An asparagine lies at the heart of this site, at the end of a short helix, and the tip of the nanobody's CDR3 loop rests against it. The target is the ubiquinone/menaquinone biosynthesis C-methyltransferase UbiE from Bacteroidales, and the binder is a 123-residue VHH. Every structure and binding outcome here is a computed prediction, with no assay behind it.

Target sequence: MNTENKLIVDFDFQLVINFFAGISSQGPGGEKETLRALSFLDNTSSKIKIADLGCGTGKQTEIIASNIDCEITAVDIAPKMIEGLNKRIKKKNLTNKVKGLVASMCELPFKKNEFDVIWAEGSIYHIGFEKGLKEWKQYLKPNGYMAITECCWLSNQRPKDSSFITENVSEIDMISTKLKIIEDCGYKPIAHFILPEYTWIENYYSIAKPRLQPFLQENNYSLAAKDFVERMEQEIEYYQTNKEYFGYVFFIFKNI

Starting nanobody: QVQLQESGGGLVQAGGSLRLSCTTSGRIYTGSIISWFRQAPGEEREFVGAIRSSGKSADYADSVKGRFTISRDNAKNTFYLQMNSLKTEDTAVYYCAALVRTWENRFRYEVYWGQGTQVTVSS

This is the structural model for those sequences.
């Protein structure tokens, strides 16, 4: 049941959820990159249990389930994301391998040492990088793996307006800093690699951008809808101008 | 982090006008919303109006439409609530707030509140 007179201050999450649930990708990523991350795991020759945290509509979930013998619990806090996941999984005949779960990654209903792999593409910032590594460790088997993407500076060079990105990505730091945190949290780094720009432009922004004007129309050009579109356009422009300085990095590491 | 300070409150007669100021210390993020709320004794805090941090586009509660206007000083990090045709029921503590969403915190606003300023409208 929709209310008719929604104030801008009341329309912050459902409006955004509706937009992202309506598109096939919710952030930077790619099939090649997901498959490359999988290749660093040495425990995939037999059936494994995977938690995919912050799965969105499950683009990476489908790729994983299609390429290895596994059971995936795919988690997102938004019911509409899990609805999209379930549609995707059913369409690909993967329902025997993937179960969607509406839950917060900050309060997971998992047992100690339940999973062989914990996967989080572009989602760990919802709990915090270090906090997630510490709290999720209890759910990961000894010698199990984590595979996550995280936004990093790609060198010691900075754009002219670096405060814009640091305001929007609060934990952005050097790759070396993230590796140090991984080690300090009791993991062994296995591999890391930078996601190429097509994972942002072609796989995310090119999908999102054509939806912006229909989204405004669908929301009657409300202040909340205008605010969201303006911020998406700022994000796209900033990335296109400054993409040599920052990006997503895939980290693969082992619980010890 | 972001700190907000209201000023300009006071006593005014019904039918009068008053202008409140909200001065920010610290950076207001691009795309943030600056909002005014008010709270009368024994009541819950209620929305008055909001403006984008750029100073464009504003939204108002029905109870104040046509009487109140929110604006920004282009040269400073200061926002104004111009209150005209004041009524005794406008008596309240007025708060400004910054509502922030970032690329990472896009599903809800993070809210930073000012300390409030008293407006009293006498009959």
């Amino acid at each position: 049941m929709n209310t008719e007179n929604k104030l801008i201050v009341d329309f912050d999450f459902q409006l955004v959820i509706n937009f992202f649930a309506g598109i096939s990708s919710q952030g930077p990523g790619g099939e090649k990159e997901t498959l490359r991350a999988l290749s660093f795991l040495d425990n995939t020759s037999s059936k494994i249990k995977i938690a995919d945290l912050g799965c969105g509509t499950g683009k990476q979930t489908e790729i994983i389930a299609s390429n290895i013998d596994c059971e995936i619990t795919a988690v997102d806090i938004a019911p509409k994301m899990i609805e999209g996941l379930n549609k995707r999984i059913k369409k690909k005949n993967l329902t025997n391998k993937v179960k969607g779960l509406v839950a917060s990654m900050c309060e997971l209903p998992f047992k100690k040492n339940e999973f062989d792999v914990i996967w989080a593409e572009g989602s760990i910032y919802h709990i915090g990088f270090e906090k997630g590594l510490k709290e999720w460790k209890q759910y990961l088997k000894p010698n199990g793996y984590m595979a996550i993407t995280e936004c990093c500076w790609l060198s010691n060079q900075r754009p002219k307006d670096s405060s814009f990105i640091t305001e929007n990505v609060s934990e952005i730091d050097m790759i070396s800093t993230k590796l140090k945190i991984i080690e300090d949290c009791g993991y062994k780094p296995i591999a890391h690699f930078i996601l190429p720009e097509y994972t942002w432009i072609e796989n995310y922004y090119s999908i999102a951008k054509p939806r912006l004007q229909p989204f405004l129309q669908e929301n009657n050009y409300s202040l909340a809808a205008k605010d969201f579109v303006e911020r998406m356009e700022q994000e796209i422009e900033y990335y296109q101008t400054n993409k040599e300085y920052f990006g997503y990095v895939f980290f693969i590491f082992k619980n010890i | 982090q972001v700190q907000l300070q209201e000023s300009g409150g006071g006593l005014v007669q019904a039918g009068g006008s008053l202008r409140l100021s909200c001065t920010t210390s610290g950076r207001i993020y691009t795309g943030s919303i600056i909002s005014w709320f008010r709270q009368a004794p024994g009541e819950e805090r209620e929305f008055v109006g909001a403006i984008r941090s750029s100073g464009k586009s504003a939204d108002y509660a029905d109870s104040v439409k046509g009487r109140f206007t929110i604006s920004r000083d282009n040269a400073k990090n200061t926002f104004y609530l111009q209150m005209n045709s004041l009524k005794t029921e406008d008596t309240a503590v007025y708060y400004c707030a910054a509502l922030v969403r970032t690329w990472e915190n896009r599903f809800r606003y993070e809210v930073y509140w000012g300390q409030g300023t008293q407006v009293t409208v006498s009959s």

Numbering runs sequentially along each chain and follows no antibody scheme. The asparagine is target Asn168, met at the start by binder Thr102, Trp103 and Glu104. Binder CDR1 reaches the neighbouring target Glu167, while CDR2 faces the target helix bearing Leu223, Lys226, Asp227 and Glu230. Each candidate makes one swap in the baseline, the best binder so far.

The first candidate, R101I in CDR3, leaves the modelled interaction about the same. Binder Arg101 forms a salt bridge with target Asp227 and a backbone hydrogen bond to target Arg231. Isoleucine gives these up and packs against target Phe11 and Arg231, apparently an even trade of polar contacts for nonpolar ones. The starting design remains the baseline.

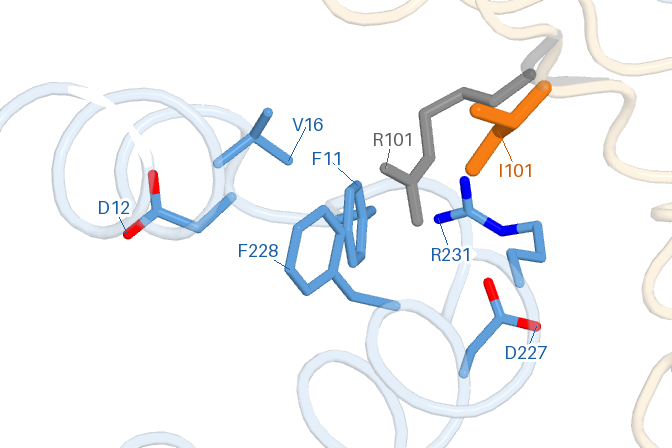
R101I, with the old side chain in gray, the new in orange, and target residues including Phe11, Asp227 and Arg231 in blue. In every panel, a dashed line is a polar contact in that particular model; some don't hold up in repeat predictions, and the text doesn't count them.

With R106G, also in CDR3, the modelled interaction gets weaker. Binder Arg106 lies against target Phe20 and hydrogen-bonds to target Tyr204. Glycine has no side chain for either job and may also loosen the loop. That remains an inference, since this candidate cannot be placed reliably on the target. Arg106 stays.

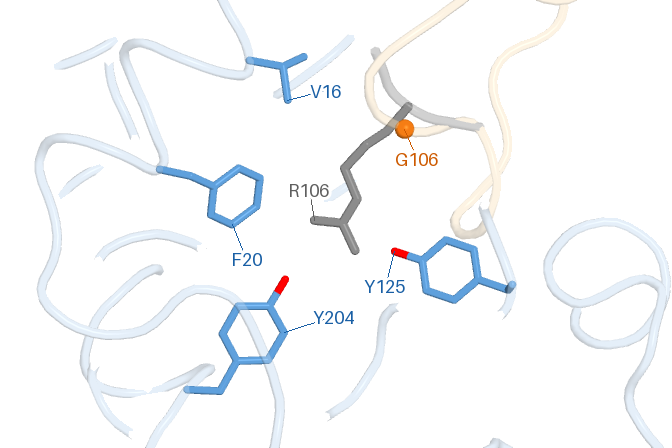
R106G beside target Val16, Phe20, Tyr125 and Tyr204.

Y109M, further along CDR3, makes no real difference to the modelled interaction. Binder Tyr109 rests on target Asp12, and methionine does likewise, so that contact seems to need neither the ring nor the hydroxyl. The swap is not carried forward.

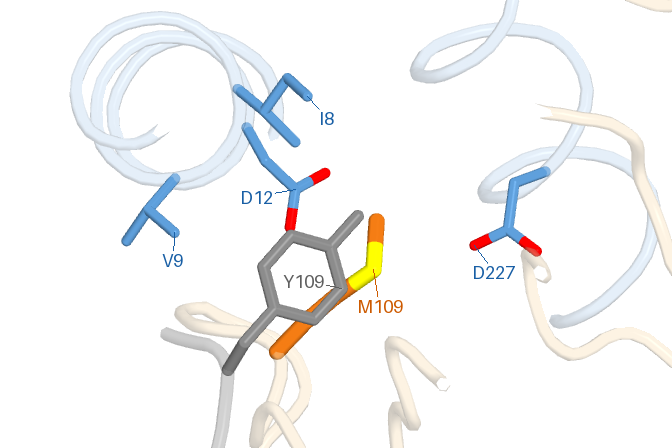
Y109M with target Ile8, Val9, Asp12 and Asp227.

E104F at the CDR3 tip makes the modelled interaction much weaker. Binder Glu104 packs against target Tyr125 and Val169, pairs its backbone with that of target Asn168, and hydrogen-bonds to both the backbone and side chain of target Ser170. A phenyl ring cannot replace the carboxylate as a hydrogen-bond acceptor, which probably accounts for the loss, though the candidate has no dependable pose to inspect. The baseline keeps Glu104.

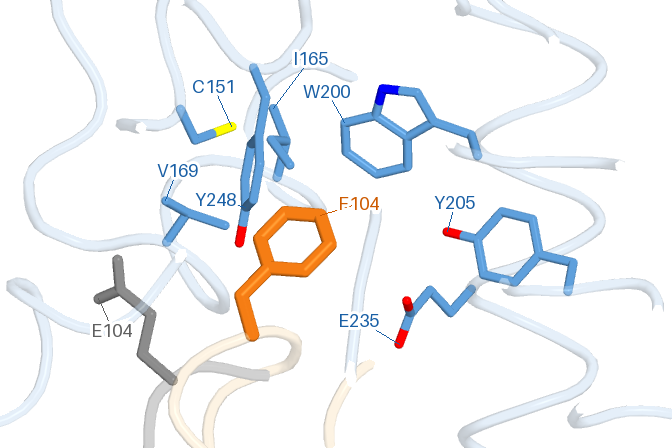
E104F among target residues including Ile165, Val169, Trp200 and Glu235.

R52T in CDR2 gives a much stronger modelled interaction. Binder Arg52 stretches over target Lys226 and Asp227, bonding to the Lys226 backbone and forming a salt bridge with target Glu230. Threonine packs against target Leu223, Asp227 and Glu230 and hydrogen-bonds to Glu230. Next door, binder Ser53 gains backbone and side-chain hydrogen bonds to target Asp227, and binder Arg27 picks up one to the backbone of target Thr166. The likely reading is that a short polar side chain lets CDR2 settle closer to the helix, which outweighs the lost salt bridge. This candidate becomes the baseline.

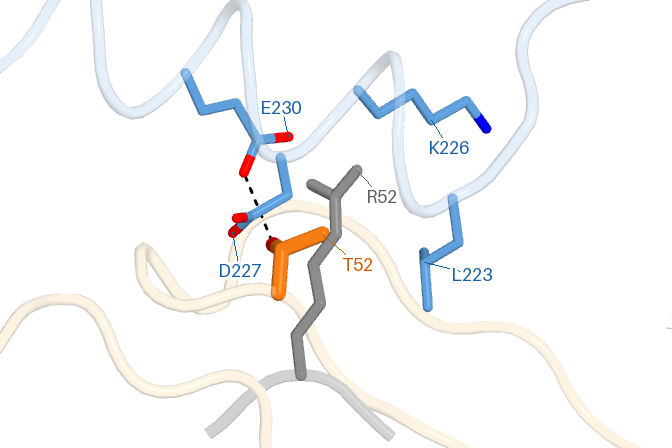
R52T against target Leu223, Lys226, Asp227 and Glu230.

After T102M in CDR3, the modelled interaction holds level. Binder Thr102 only grazes target Glu167, Asn168 and Arg231, and methionine finds no consistent partner. Some contacts change elsewhere, including the loss of binder Trp103's packing against target Phe164, with no clear net effect. Thr102 is retained.

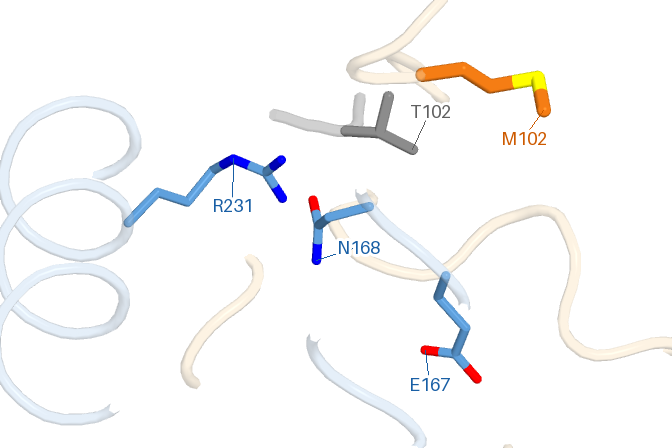
T102M near target Glu167, Asn168 and Arg231.

F107Y in CDR3 yields a modelled interaction of similar strength. Binder Phe107 sits on a hydrophobic patch made of target Val16, Ile17 and Phe20. Tyrosine covers the same patch and also reaches target Phe13 and Met81, while binder Arg27 loses its bond to target Thr166. The ring common to both residues seems to do the useful work, and the baseline keeps Phe107.

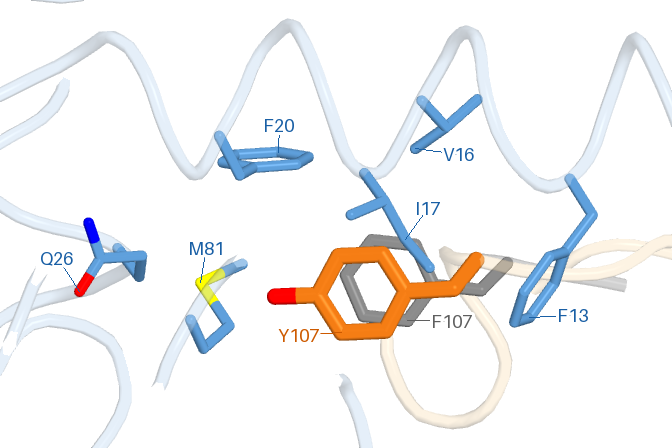
F107Y with target residues including Phe13, Val16, Ile17, Phe20 and Met81.

S53R in CDR2 weakens the modelled interaction. Binder Ser53 holds target Asp227 through both its backbone and its hydroxyl, whereas arginine merely brushes target Glu230. Binder Lys56 and Ser57 also lose their contacts with Glu230. A positive charge looks like a match for this acidic stretch, but the close hydrogen bonding of a small residue appears to matter more. The swap is dropped.

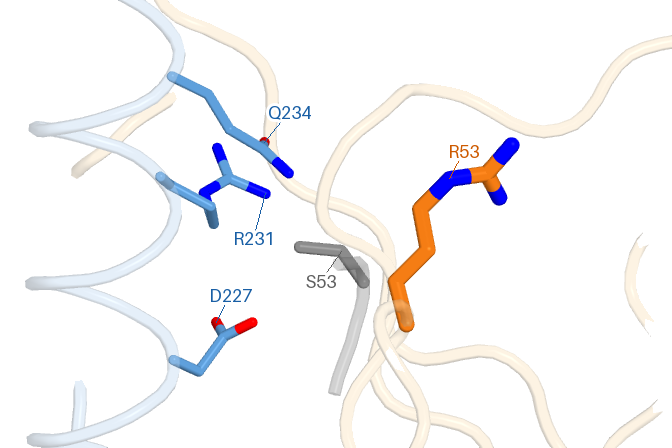
S53R alongside target Asp227, Arg231 and Gln234.

R101I, now on the baseline carrying Thr52, makes the modelled interaction stronger. Binder Arg101 still has its salt bridge to target Asp227, but here it also sits close to the positive charge of target Arg231. Isoleucine keeps the backbone hydrogen bond to Arg231 and packs against that residue and target Phe13, while binder Leu99 gains contact with target Phe11. Relief of charge repulsion, with the backbone bond preserved this time, may explain why a previously neutral swap now helps. Ile101 joins Thr52 in the baseline.

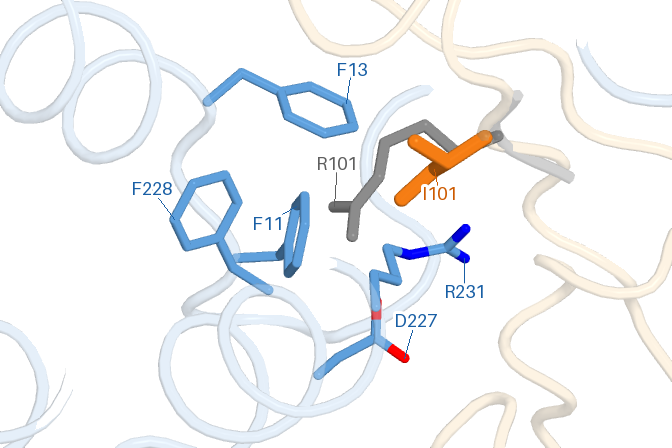
R101I among target Phe11, Phe13, Asp227, Phe228 and Arg231.

When E104F is made on this baseline, the modelled interaction gets weaker. Phenylalanine still touches target Asn168 and Val169, but it lacks the glutamate's hydrogen bonds to target Ser170 and its contact with target Tyr125. The binder shifts, and its Trp103 leaves target Phe164 and Ile165 for Phe228 and Arg231. Together with the earlier result, this suggests that Glu104's polar contacts keep the loop tip in register. Glu104 stays.

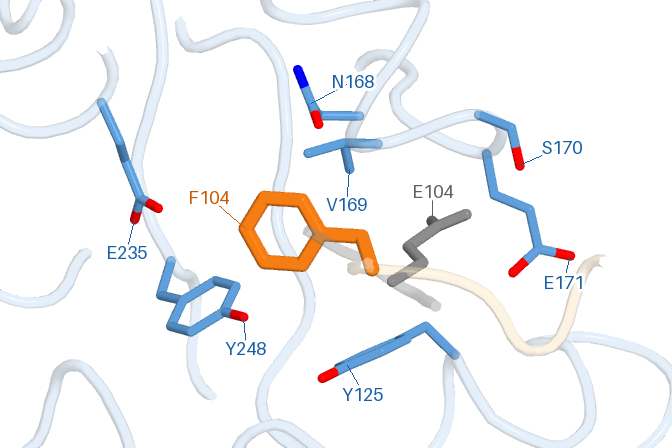
E104F with target residues including Tyr125, Asn168, Val169 and Ser170.

A97I, at the base of CDR3, has no appreciable effect on the modelled interaction. Neither alanine nor isoleucine makes a lasting contact with the target, so the added bulk apparently has nothing to act on. The baseline is unchanged.

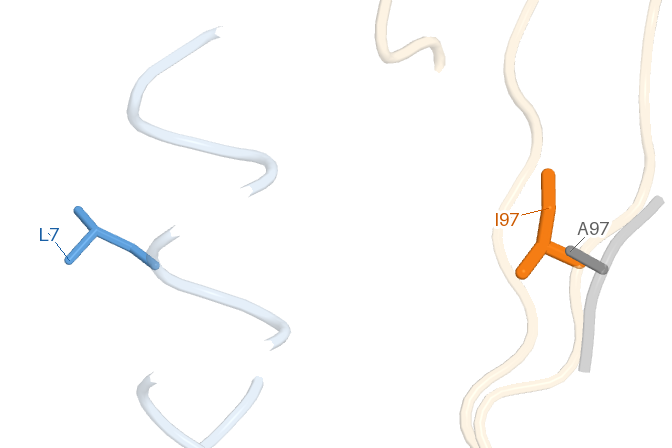
A97I shown with target Leu7.

Y109G in CDR3 strengthens the modelled interaction. In this baseline binder Tyr109 packs against target Phe13. Glycine hardly reaches that ring, and binder Leu99 packs against it instead, while binder Thr30, Lys56 and Ser57 each give up a contact. Since methionine was neutral here on the starting design, the gain may come from removing bulk or freeing the backbone so that the loop can settle. The contacts alone do not fully explain it. Gly109 enters the baseline.

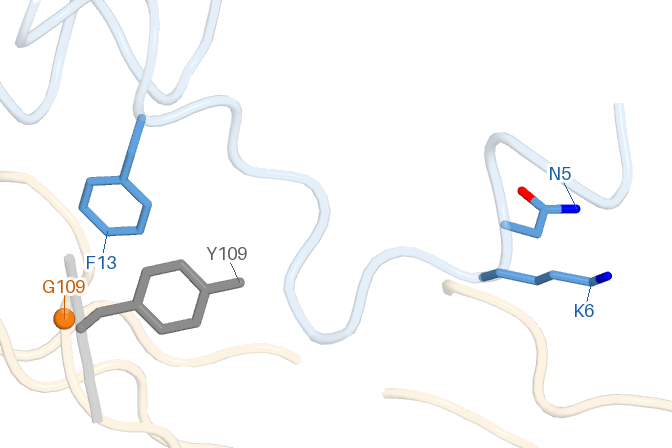
Y109G near target Asn5, Lys6 and Phe13.

With S35H in CDR1, the modelled interaction stays about where it was. Binder Ser35 skims target Val9, and histidine packs against target Ile8. Binder Arg106 gains a hydrogen bond to target Tyr204 and binder Trp113 meets target Glu4, but binder Thr52 loses its packing against target Glu230. The changes bring no net advantage, and Ser35 remains.

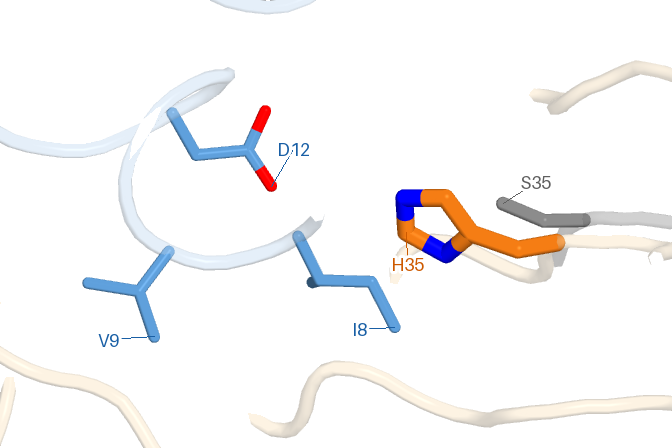
S35H beside target Ile8, Val9 and Asp12.

Y29F in CDR1 leaves the modelled interaction essentially unchanged. Both rings lie against target Glu167, which suggests that the hydroxyl of binder Tyr29 contributes little. The swap is not kept.

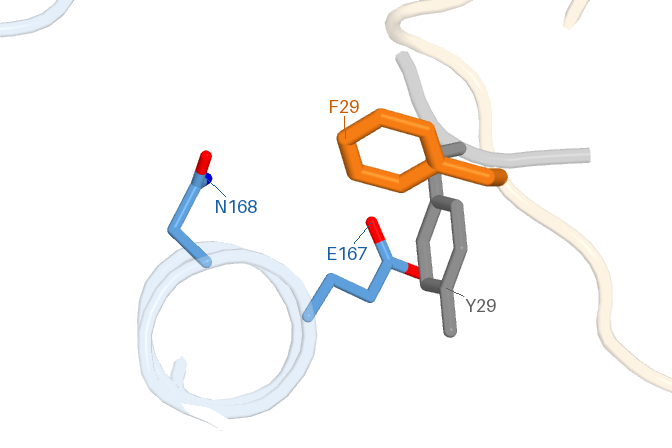
Y29F with target Glu167 and Asn168.

For S32G, also in CDR1, the modelled interaction is on a par with the baseline. Serine and glycine alike make only glancing contact with target Arg231. A hydrogen bond appears between binder Arg106 and target Tyr204 without moving the outcome, and Ser32 stays.

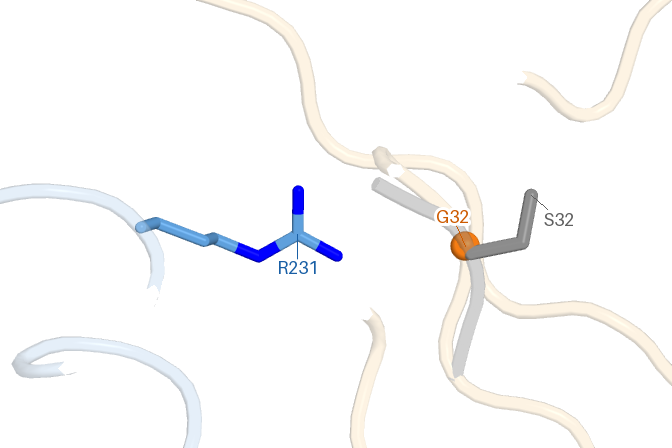
S32G next to target Arg231.

Y29A makes the modelled interaction neither clearly stronger nor weaker. Alanine loses the contact that binder Tyr29 has with target Glu167, while in CDR2 binder Lys56 takes over from Thr52 in packing against target Glu230. With both phenylalanine and alanine tolerated, the ring at position 29 looks dispensable. The baseline stands.

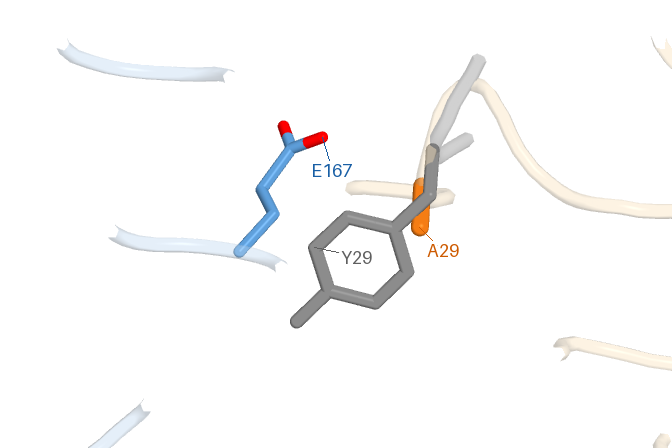
Y29A shown with target Glu167.

The best design overall carries R52T, R101I and Y109G. Its modelled interaction is much stronger than that of the starting nanobody, and its interface is predicted with confidence.

Final nanobody: QVQLQESGGGLVQAGGSLRLSCTTSGRIYTGSIISWFRQAPGEEREFVGAITSSGKSADYADSVKGRFTISRDNAKNTFYLQMNSLKTEDTAVYYCAALVITWENRFRGEVYWGQGTQVTVSS

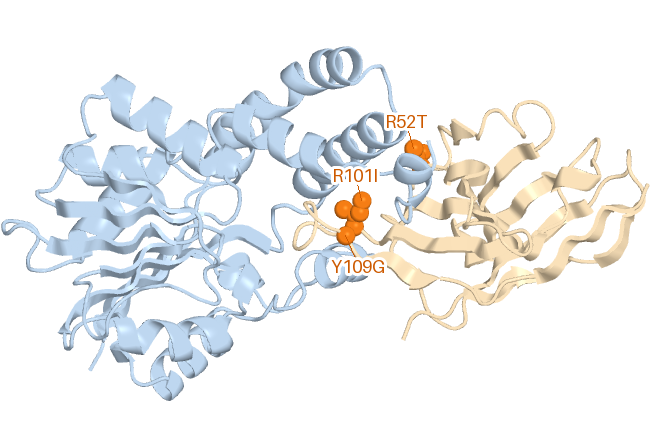
The whole final complex, with the target in pale blue, the binder in pale orange, and the side chains that differ from the start as orange spheres.

Against this target, the predictions favor a CDR3 tip that combines aromatic packing with a polar anchor. Binder Trp103 sits among target Phe164, Ile165, Val169 and Phe246 and hydrogen-bonds to Asn168 and Glu235, although no swap tests it. Binder position 104 is best served by a hydrogen-bond acceptor for target Ser170, as glutamate provides. Binder Arg106 lies on target Phe20 and pairs with Glu235, and an aromatic ring at binder position 107, phenylalanine or tyrosine, covers target Val16, Ile17 and Phe20.

Facing target Asp227 and Glu230, the predictions favor short hydroxyl-bearing side chains, threonine at binder position 52 and serine at 53. With those in place, they prefer a hydrophobic residue at binder position 101, against target Phe13 and Arg231, and glycine at 109, with binder Leu99 covering target Phe11 and Phe13. Binder positions 29, 32, 35, 97 and 102 are indifferent to the swaps tried. The choices to avoid are phenylalanine at 104, glycine at 106, and arginine at 52, at 53 or, once Thr52 is present, at 101, however inviting the target's nearby acidic residues look.